Tuning a minibinder against Q9BQP7

The binder covered a surface with two parts on its target, the protein with UniProt accession Q9BQP7. One was a helix displaying hydrophobic side chains between positive charges, and the other was a loop and short helix mixing aromatic and polar groups.

Target sequence: VPQNWFPIFNPERSDKPNASDPSVPLKIPLQRNVIPSVTRVLQQTMTKQQVFLLERWKQRMILELGEDGFKEYTSNVFLQGKRFHEALESILSPQETLKERDENLLKSGYIESVQHILKDVSGVRALESAVQHETLNYIGLLDCVAEYQGKLCVIDWKTSEKPKPFIQSTFDNPLQVVAYMGAMNHDTNYSFQVQCGLIVVAYKDGSPAHPHFMDAELCSQYWTKWLLRLEEYTEKKKNQ

Starting sequence of the 88-residue minibinder: SPERLEEIIRKLEEAVKLFEEGKIEEALDILWEVLEELIELIEETGDPELYLILLRVMDALDLIDYGRPEEAIRILEEAIRRLEELIE

Computed backbone of the complex, before any changes:
Amino acid sequence: VPQNWFPIFNPERSDKPNASDPSVPLKIPLQRNVIPSVTRVLQQTMTKQQVFLLERWKQRMILELGEDGFKEYTSNVFLQGKRFHEALESILSPQETLKERDENLLKSGYIESVQHILKDVSGVRALESAVQHETLNYIGLLDCVAEYQGKLCVIDWKTSEKPKPFIQSTFDNPLQVVAYMGAMNHDTNYSFQVQCGLIVVAYKDGSPAHPHFMDAELCSQYWTKWLLRLEEYTEKKKNQ
Amino acid sequence: SPERLEEIIRKLEEAVKLFEEGKIEEALDILWEVLEELIELIEETGDPELYLILLRVMDALDLIDYGRPEEAIRILEEAIRRLEELIE
């Protein structure tokens, strides 16, 4: 149980549409400051299990590819992920101009993989938008807030070279989602809240992506785990 | 340490039962707990037999994700037998 518990939901906010809400998705700019990002907190608080699995994976890849081959491989994986997120932002943006859309960006297996998910996504309220939790002192850049099958969700898009049909195989992705959700729900730049999450795992070969829906109860469970990771991070920085 | 190995065996047996009942996510939760405990035991003991068992549990996790639960169950049952031999 975290020592500095804070609620993930804000009872003073609604998840329902407001007639005065803007029709264009929010894109709050990320401000550079000294408080940690969600992804940095998670990277700096990896469990022994996560470290073991990561190091074993690295050793196997280096044995197969060599050190230079491994560096090139990881660089390509990062680039593919970045292009995937750029493509999704473009697809989901109502103001995207046709001349700014690169057809090669849209011709990836990852984009093919998510087509069936995108048919169920509507009512986009935020894209690539900064969130800040002023009380708990962390920031993030969420991918998307939109309705999925009628439920307003924080949506996080992930690429994977292995199938992830079960949320248990997605490691820290649920923590990332709830951390963004908790920050957004208490961020003065937003006038609404979100109580559900969605992790979408896309595949390079175009195989149907796996959605992992997180209802409010599941989000609350992962929120407690996120608070423990944030608390661990804070303690490490005090001792530096 | 026989007590910790016996608990790992009980958890693996429960996971196999859950897989056979189609309760995949509950079984996976247990397997991730077993993996964590095995890693701790390996750090404490340096036992190469526990490391080999860890690798089999990891194989089973992969097989579940690839939709091959019957093969995963067979691997887990073999891991249980190997653990039982370590206790005798």

The binder's second and third helices lay against both parts, around target Phe52 and target Phe166. All structures and outcomes here come from computation, and no affinity was measured. Each mutant was made from, and compared with, the best design so far, called the working design.

The first mutant, I39V with L52E, left predicted binding about the same. In the binder's second helix, Ile39 had touched target Gln49 and Phe52, whereas the shorter valine met Lys48 and Gln49. Binder position 52, in the third helix, made no lasting target contact as leucine or glutamate. The starting design was retained.

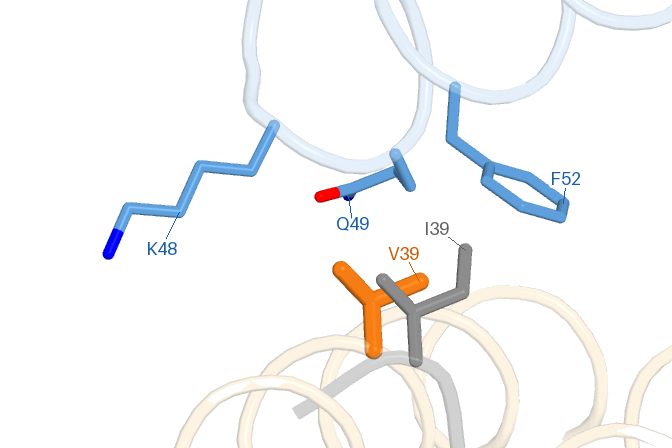
I39V is shown near target Lys48, Gln49 and Phe52, with the old side chain gray, the new one orange and target residues blue. Throughout, dashed lines are the polar contacts of just the one model drawn; only those that persist from model to model count as bonds in the text.

Together, I24N, E25H and W32Y were predicted to be harmless, without benefit, and were set aside. In the second helix, Asn24 and His25 still met target Phe166, and His25 added hydrogen bonding to target Gln168. Tyr32 kept the backbone hydrogen bond to target Gln49 but traded tryptophan's broad packing against Gln49, Leu53 and Phe171 for contact with Gln168. Gains and losses may have balanced.

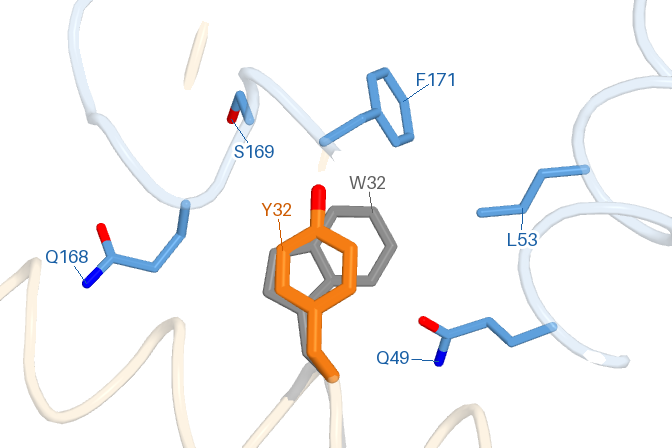
W32Y is shown with target Gln49, Leu53, Gln168, Ser169 and Phe171.

The combination of I24M, I39L and L52E was predicted to improve binding and became the working design. Met24 stayed against target Phe166, Leu39 stayed against target Gln49 and Phe52, and Glu52 had no regular partner on the target. Binder Trp32 gained a hydrogen bond to the backbone of target Gln168. Differently shaped hydrophobic side chains may have fitted the same sites better, but no substitution could be credited alone.

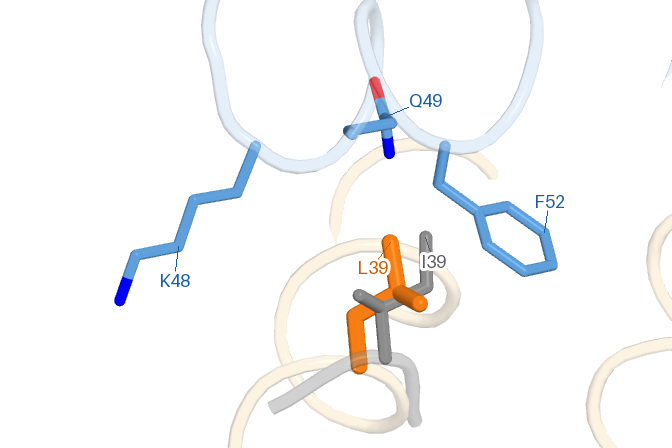
I39L is shown beside target Lys48, Gln49 and Phe52.

M24I with E25S was slightly disfavored by the calculation and was dropped. The restored Ile24 still touched target Phe166. Ser25 hydrogen-bonded to target Gln168 but lacked glutamate's packing against Phe166 and Gln168, while binder Asp29 lost its packing on Gln168 and Trp32 its recently gained hydrogen bond. The new polar contacts apparently did not quite repay these losses.

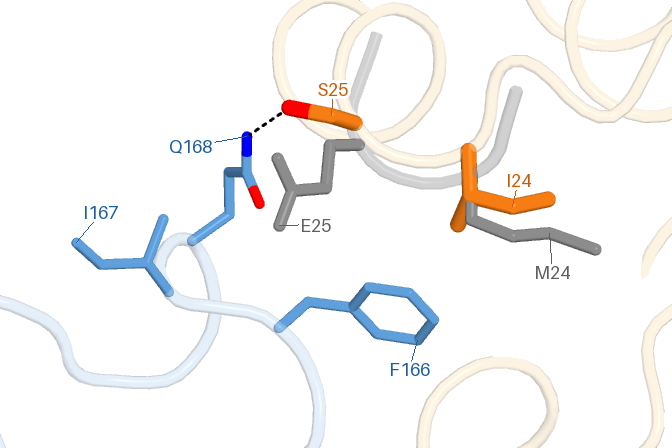
E25S and M24I are shown with target Phe166, Ile167 and Gln168.

The third-helix substitutions M58V, L61W and Y66E gave a better predicted binder and were carried forward. Leu61 had lacked a stable target contact, but tryptophan, with its large ring and hydrogen-bond donor, rested against target Gln168 and bonded to Ser169. Val58 kept only target Leu53, where methionine had also reached Phe52 and Arg56, and Glu66 merely grazed target Pro163, on which tyrosine had packed. Trp61 is a plausible source of the gain, although it was never tested alone.

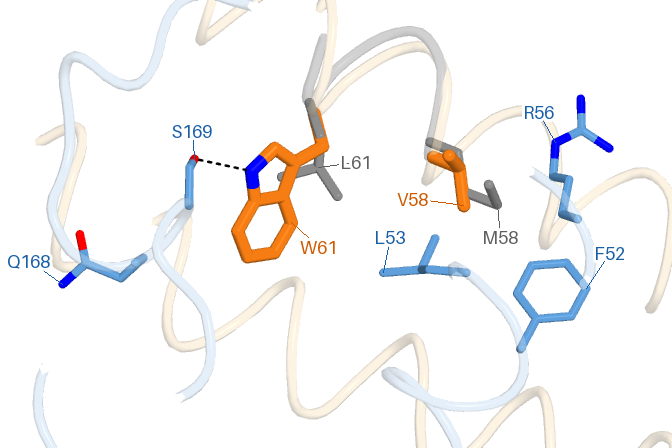
M58V and L61W are shown with target Phe52, Leu53, Arg56, Gln168 and Ser169.

D29E with L39I was neither favored nor disfavored, so the working design stood. In the second helix, Glu29 preserved aspartate's charge, along with its packing and hydrogen bond to target Gln168. Ile39, like leucine, touched target Lys48, Gln49 and Phe52. New salt bridges from binder Asp59 and Asp62 to target Arg56 and Lys162, respectively, brought no evident advantage.

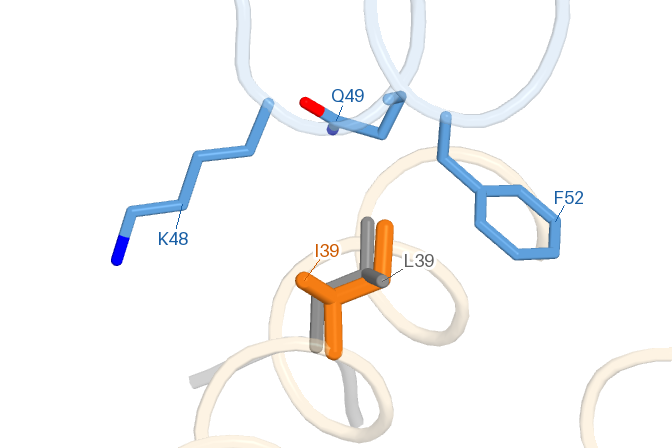
L39I is shown against target Lys48, Gln49 and Phe52.

Pairing L35M with V58I made little difference to predicted binding, and the pair was not kept. Leu35, in the second helix, had only brushed target Gln49, while the longer methionine lay against Gln49 and Leu53. Ile58 reached target Phe52 as well as Leu53. The added packing did not explain the flat result.

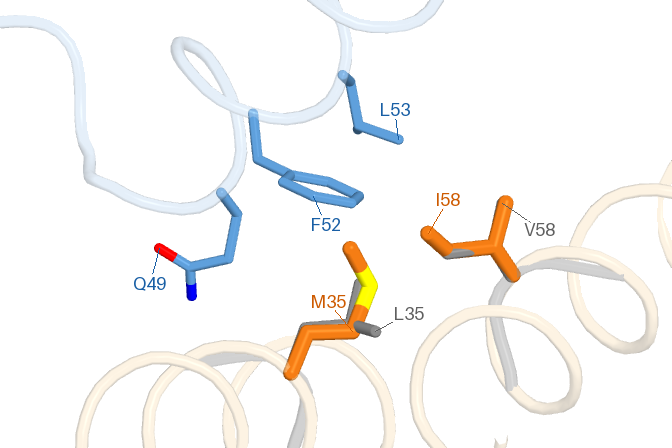
V58I and L35M are shown with target Gln49, Phe52 and Leu53.

The mutant carrying L39I, L55I and V58I was predicted to impair binding greatly and was discarded. Ile39 kept leucine's partners, while in the third helix Ile55 added target Phe52 and Ile58 added target Phe52 and Arg56. However, binder Trp32 lost its backbone hydrogen bond to target Gln49, and binder Glu40 lost its packing and salt bridge with target Lys48. Isoleucine branches close to the backbone and has few comfortable orientations in a helix, so this combination may have shifted how the binder sat.

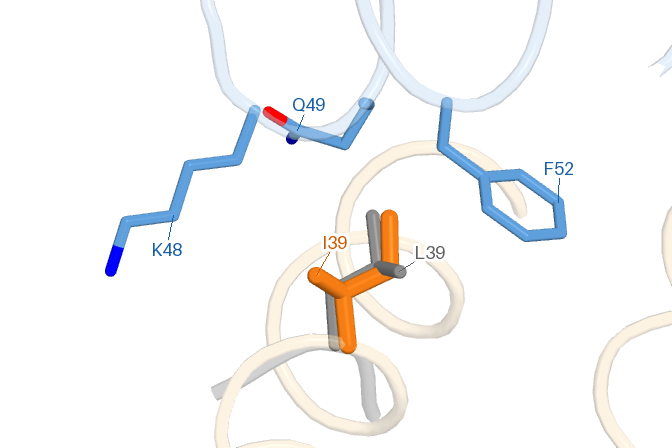
L39I, one substitution in this mutant, is shown with target Lys48, Gln49 and Phe52.

I64F alone was neutral in the calculation and was not adopted. Ile64, in the third helix, had rested on target Phe166, which the new ring scarcely reached. Binder Glu25 also lost contact with Phe166. A larger aromatic side chain thus did not guarantee closer packing.

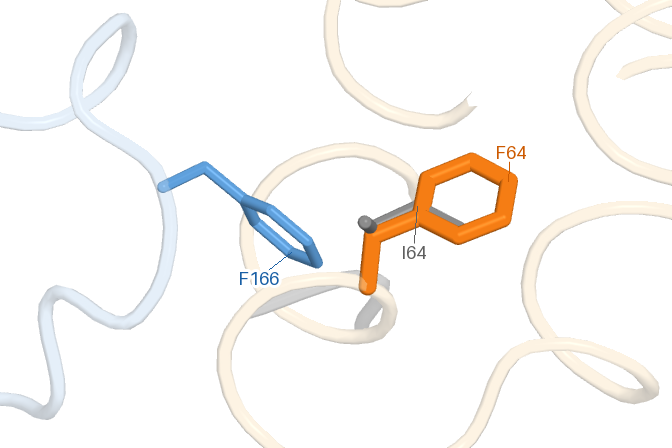
I64F is shown next to target Phe166.

L55I by itself was predicted to be harmless but no help, leaving the working design unchanged. Leucine had touched target Arg56, and isoleucine reached Phe52 too. Binder Asp59 gained a salt bridge to target Arg56 while binder Glu40 lost its bridge to target Lys48, possibly an even trade.

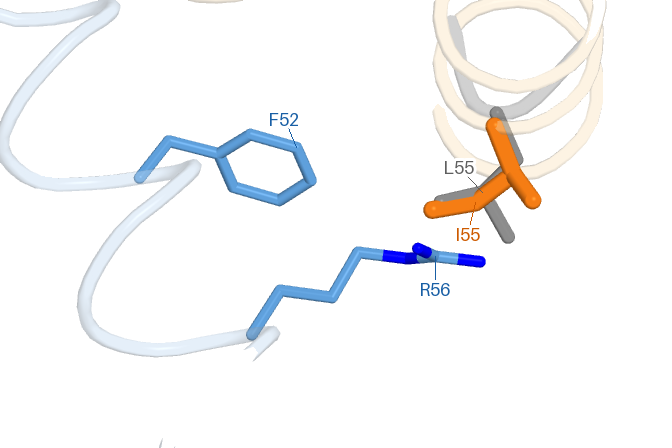
L55I is shown with target Phe52 and Arg56.

Combining L35M with L55I was favored by the calculation, and this mutant became the working design. Met35 replaced leucine's glancing contact with packing on target Gln49 and Leu53, and Ile55 spanned target Phe52 and Arg56. Binder Asp59 again formed its salt bridge, this time without the losses at binder Glu40. Since L55I alone and L35M with V58I had both been neutral, the benefit appeared to depend on the pairing.

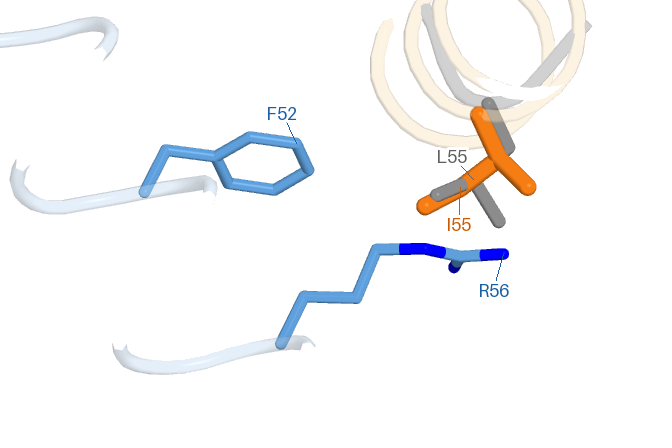
L55I, here made together with L35M, is shown beside target Phe52 and Arg56.

E25Y produced a comparable predicted binder and was not retained. Tyrosine kept glutamate's contacts with target Phe166 and Gln168, reached Ile167 and added a backbone hydrogen bond to Gln168. Why these additions brought no gain was unclear.

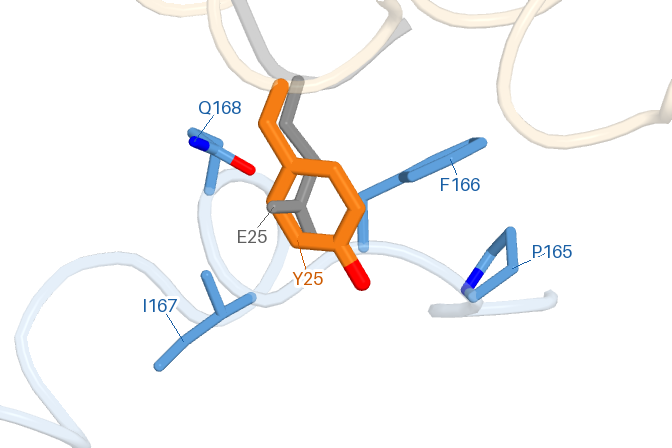
E25Y is shown with target Pro165, Phe166, Ile167 and Gln168.

L28N was predicted to be harmful, so leucine stayed. From the second helix, Leu28 had lain against target Phe166 and Gln168, but asparagine met only Gln168. Binder Met35 also lost target Leu53, and binder Glu43 lost its salt bridge to target Lys48. A polar amide probably covered the aromatic ring of Phe166 poorly, with effects that spread along the helix.

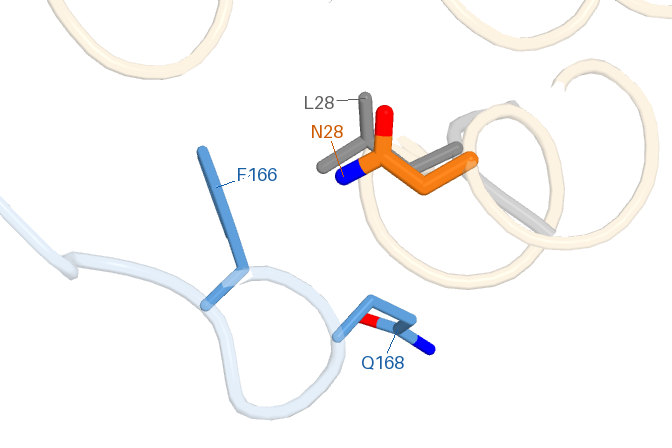
L28N is shown near target Phe166 and Gln168.

L39I with V58I left predicted binding essentially unchanged and was not carried forward. Ile39 kept the same partners, and Ile58 added target Phe52 to its contact with Leu53. This mutant contained all the isoleucines of the strongly disfavored one and differed from it only by Met35, suggesting that the flexible methionine helped accommodate them.

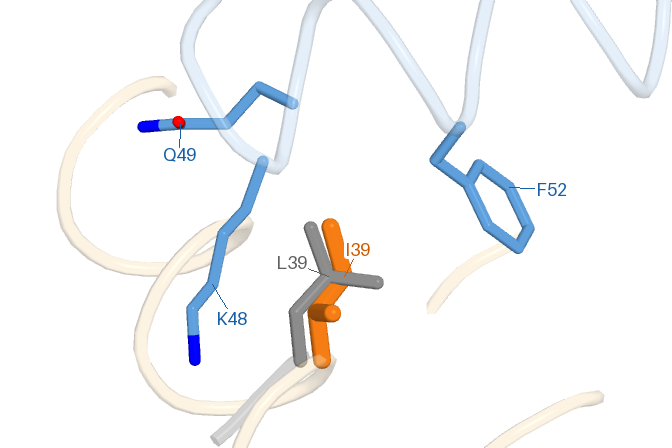
L39I, here paired with V58I, is shown with target Lys48, Gln49 and Phe52.

D29E with L39I, repeated on the newer working design, was again neutral in the calculation and was left out. Glu29 held target Gln168 as aspartate had, and Ile39 matched leucine's contacts with target Lys48, Gln49 and Phe52, consistent with their similar chemistry.

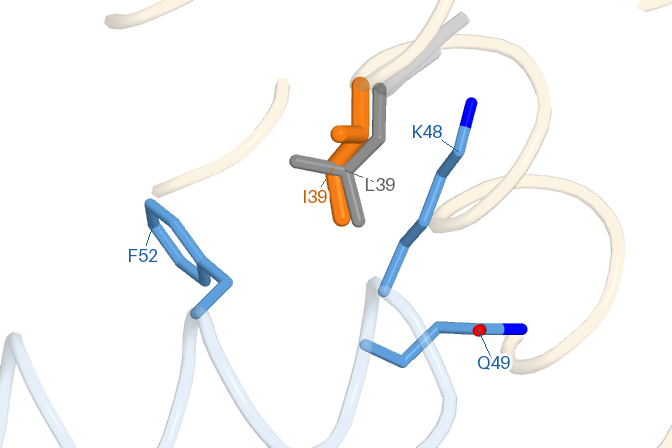
L39I, here paired with D29E, is shown with target Lys48, Gln49 and Phe52.

The best design overall carried I24M, L35M, I39L, L52E, L55I, M58V, L61W and Y66E. It was a far better predicted binder than the start, and its interface was modelled with confidence.

Final sequence: SPERLEEIIRKLEEAVKLFEEGKMEEALDILWEVMEELLELIEETGDPELYEILIRVVDAWDLIDEGRPEEAIRILEEAIRRLEELIE

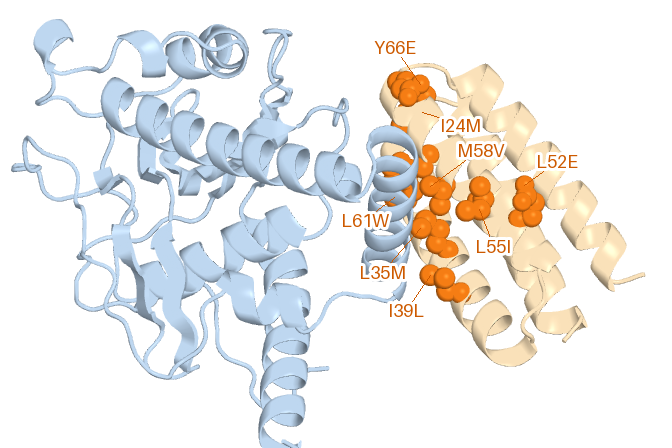
The whole final complex is shown with the target pale blue, the binder pale orange and side chains that differ from the start as orange spheres.

Against the target helix bearing Gln49, Phe52 and Leu53, the predictions favored a hydrophobic binder face of Met35, Leu39, Ile55 and Val58, supported by Tyr51, Leu54 and an aromatic residue at position 32. Acidic binder residues Glu43 and Asp59 flanked it, pairing with target Lys48 and Arg56. Over target Phe166, they favored hydrophobic cover, most clearly from binder Leu28, with Met24 and Ile64 alongside. Target Gln168 and Ser169 were met by hydrogen-bonding side chains, binder Asp29, Trp61 and Asp65. The predictions argued against polar asparagine at binder position 28, against isoleucines at 39, 55 and 58 together without Met35, and mildly against Ser25 paired with Ile24. Extra contacts alone often changed little, and every predicted gain came from substitutions made in combination.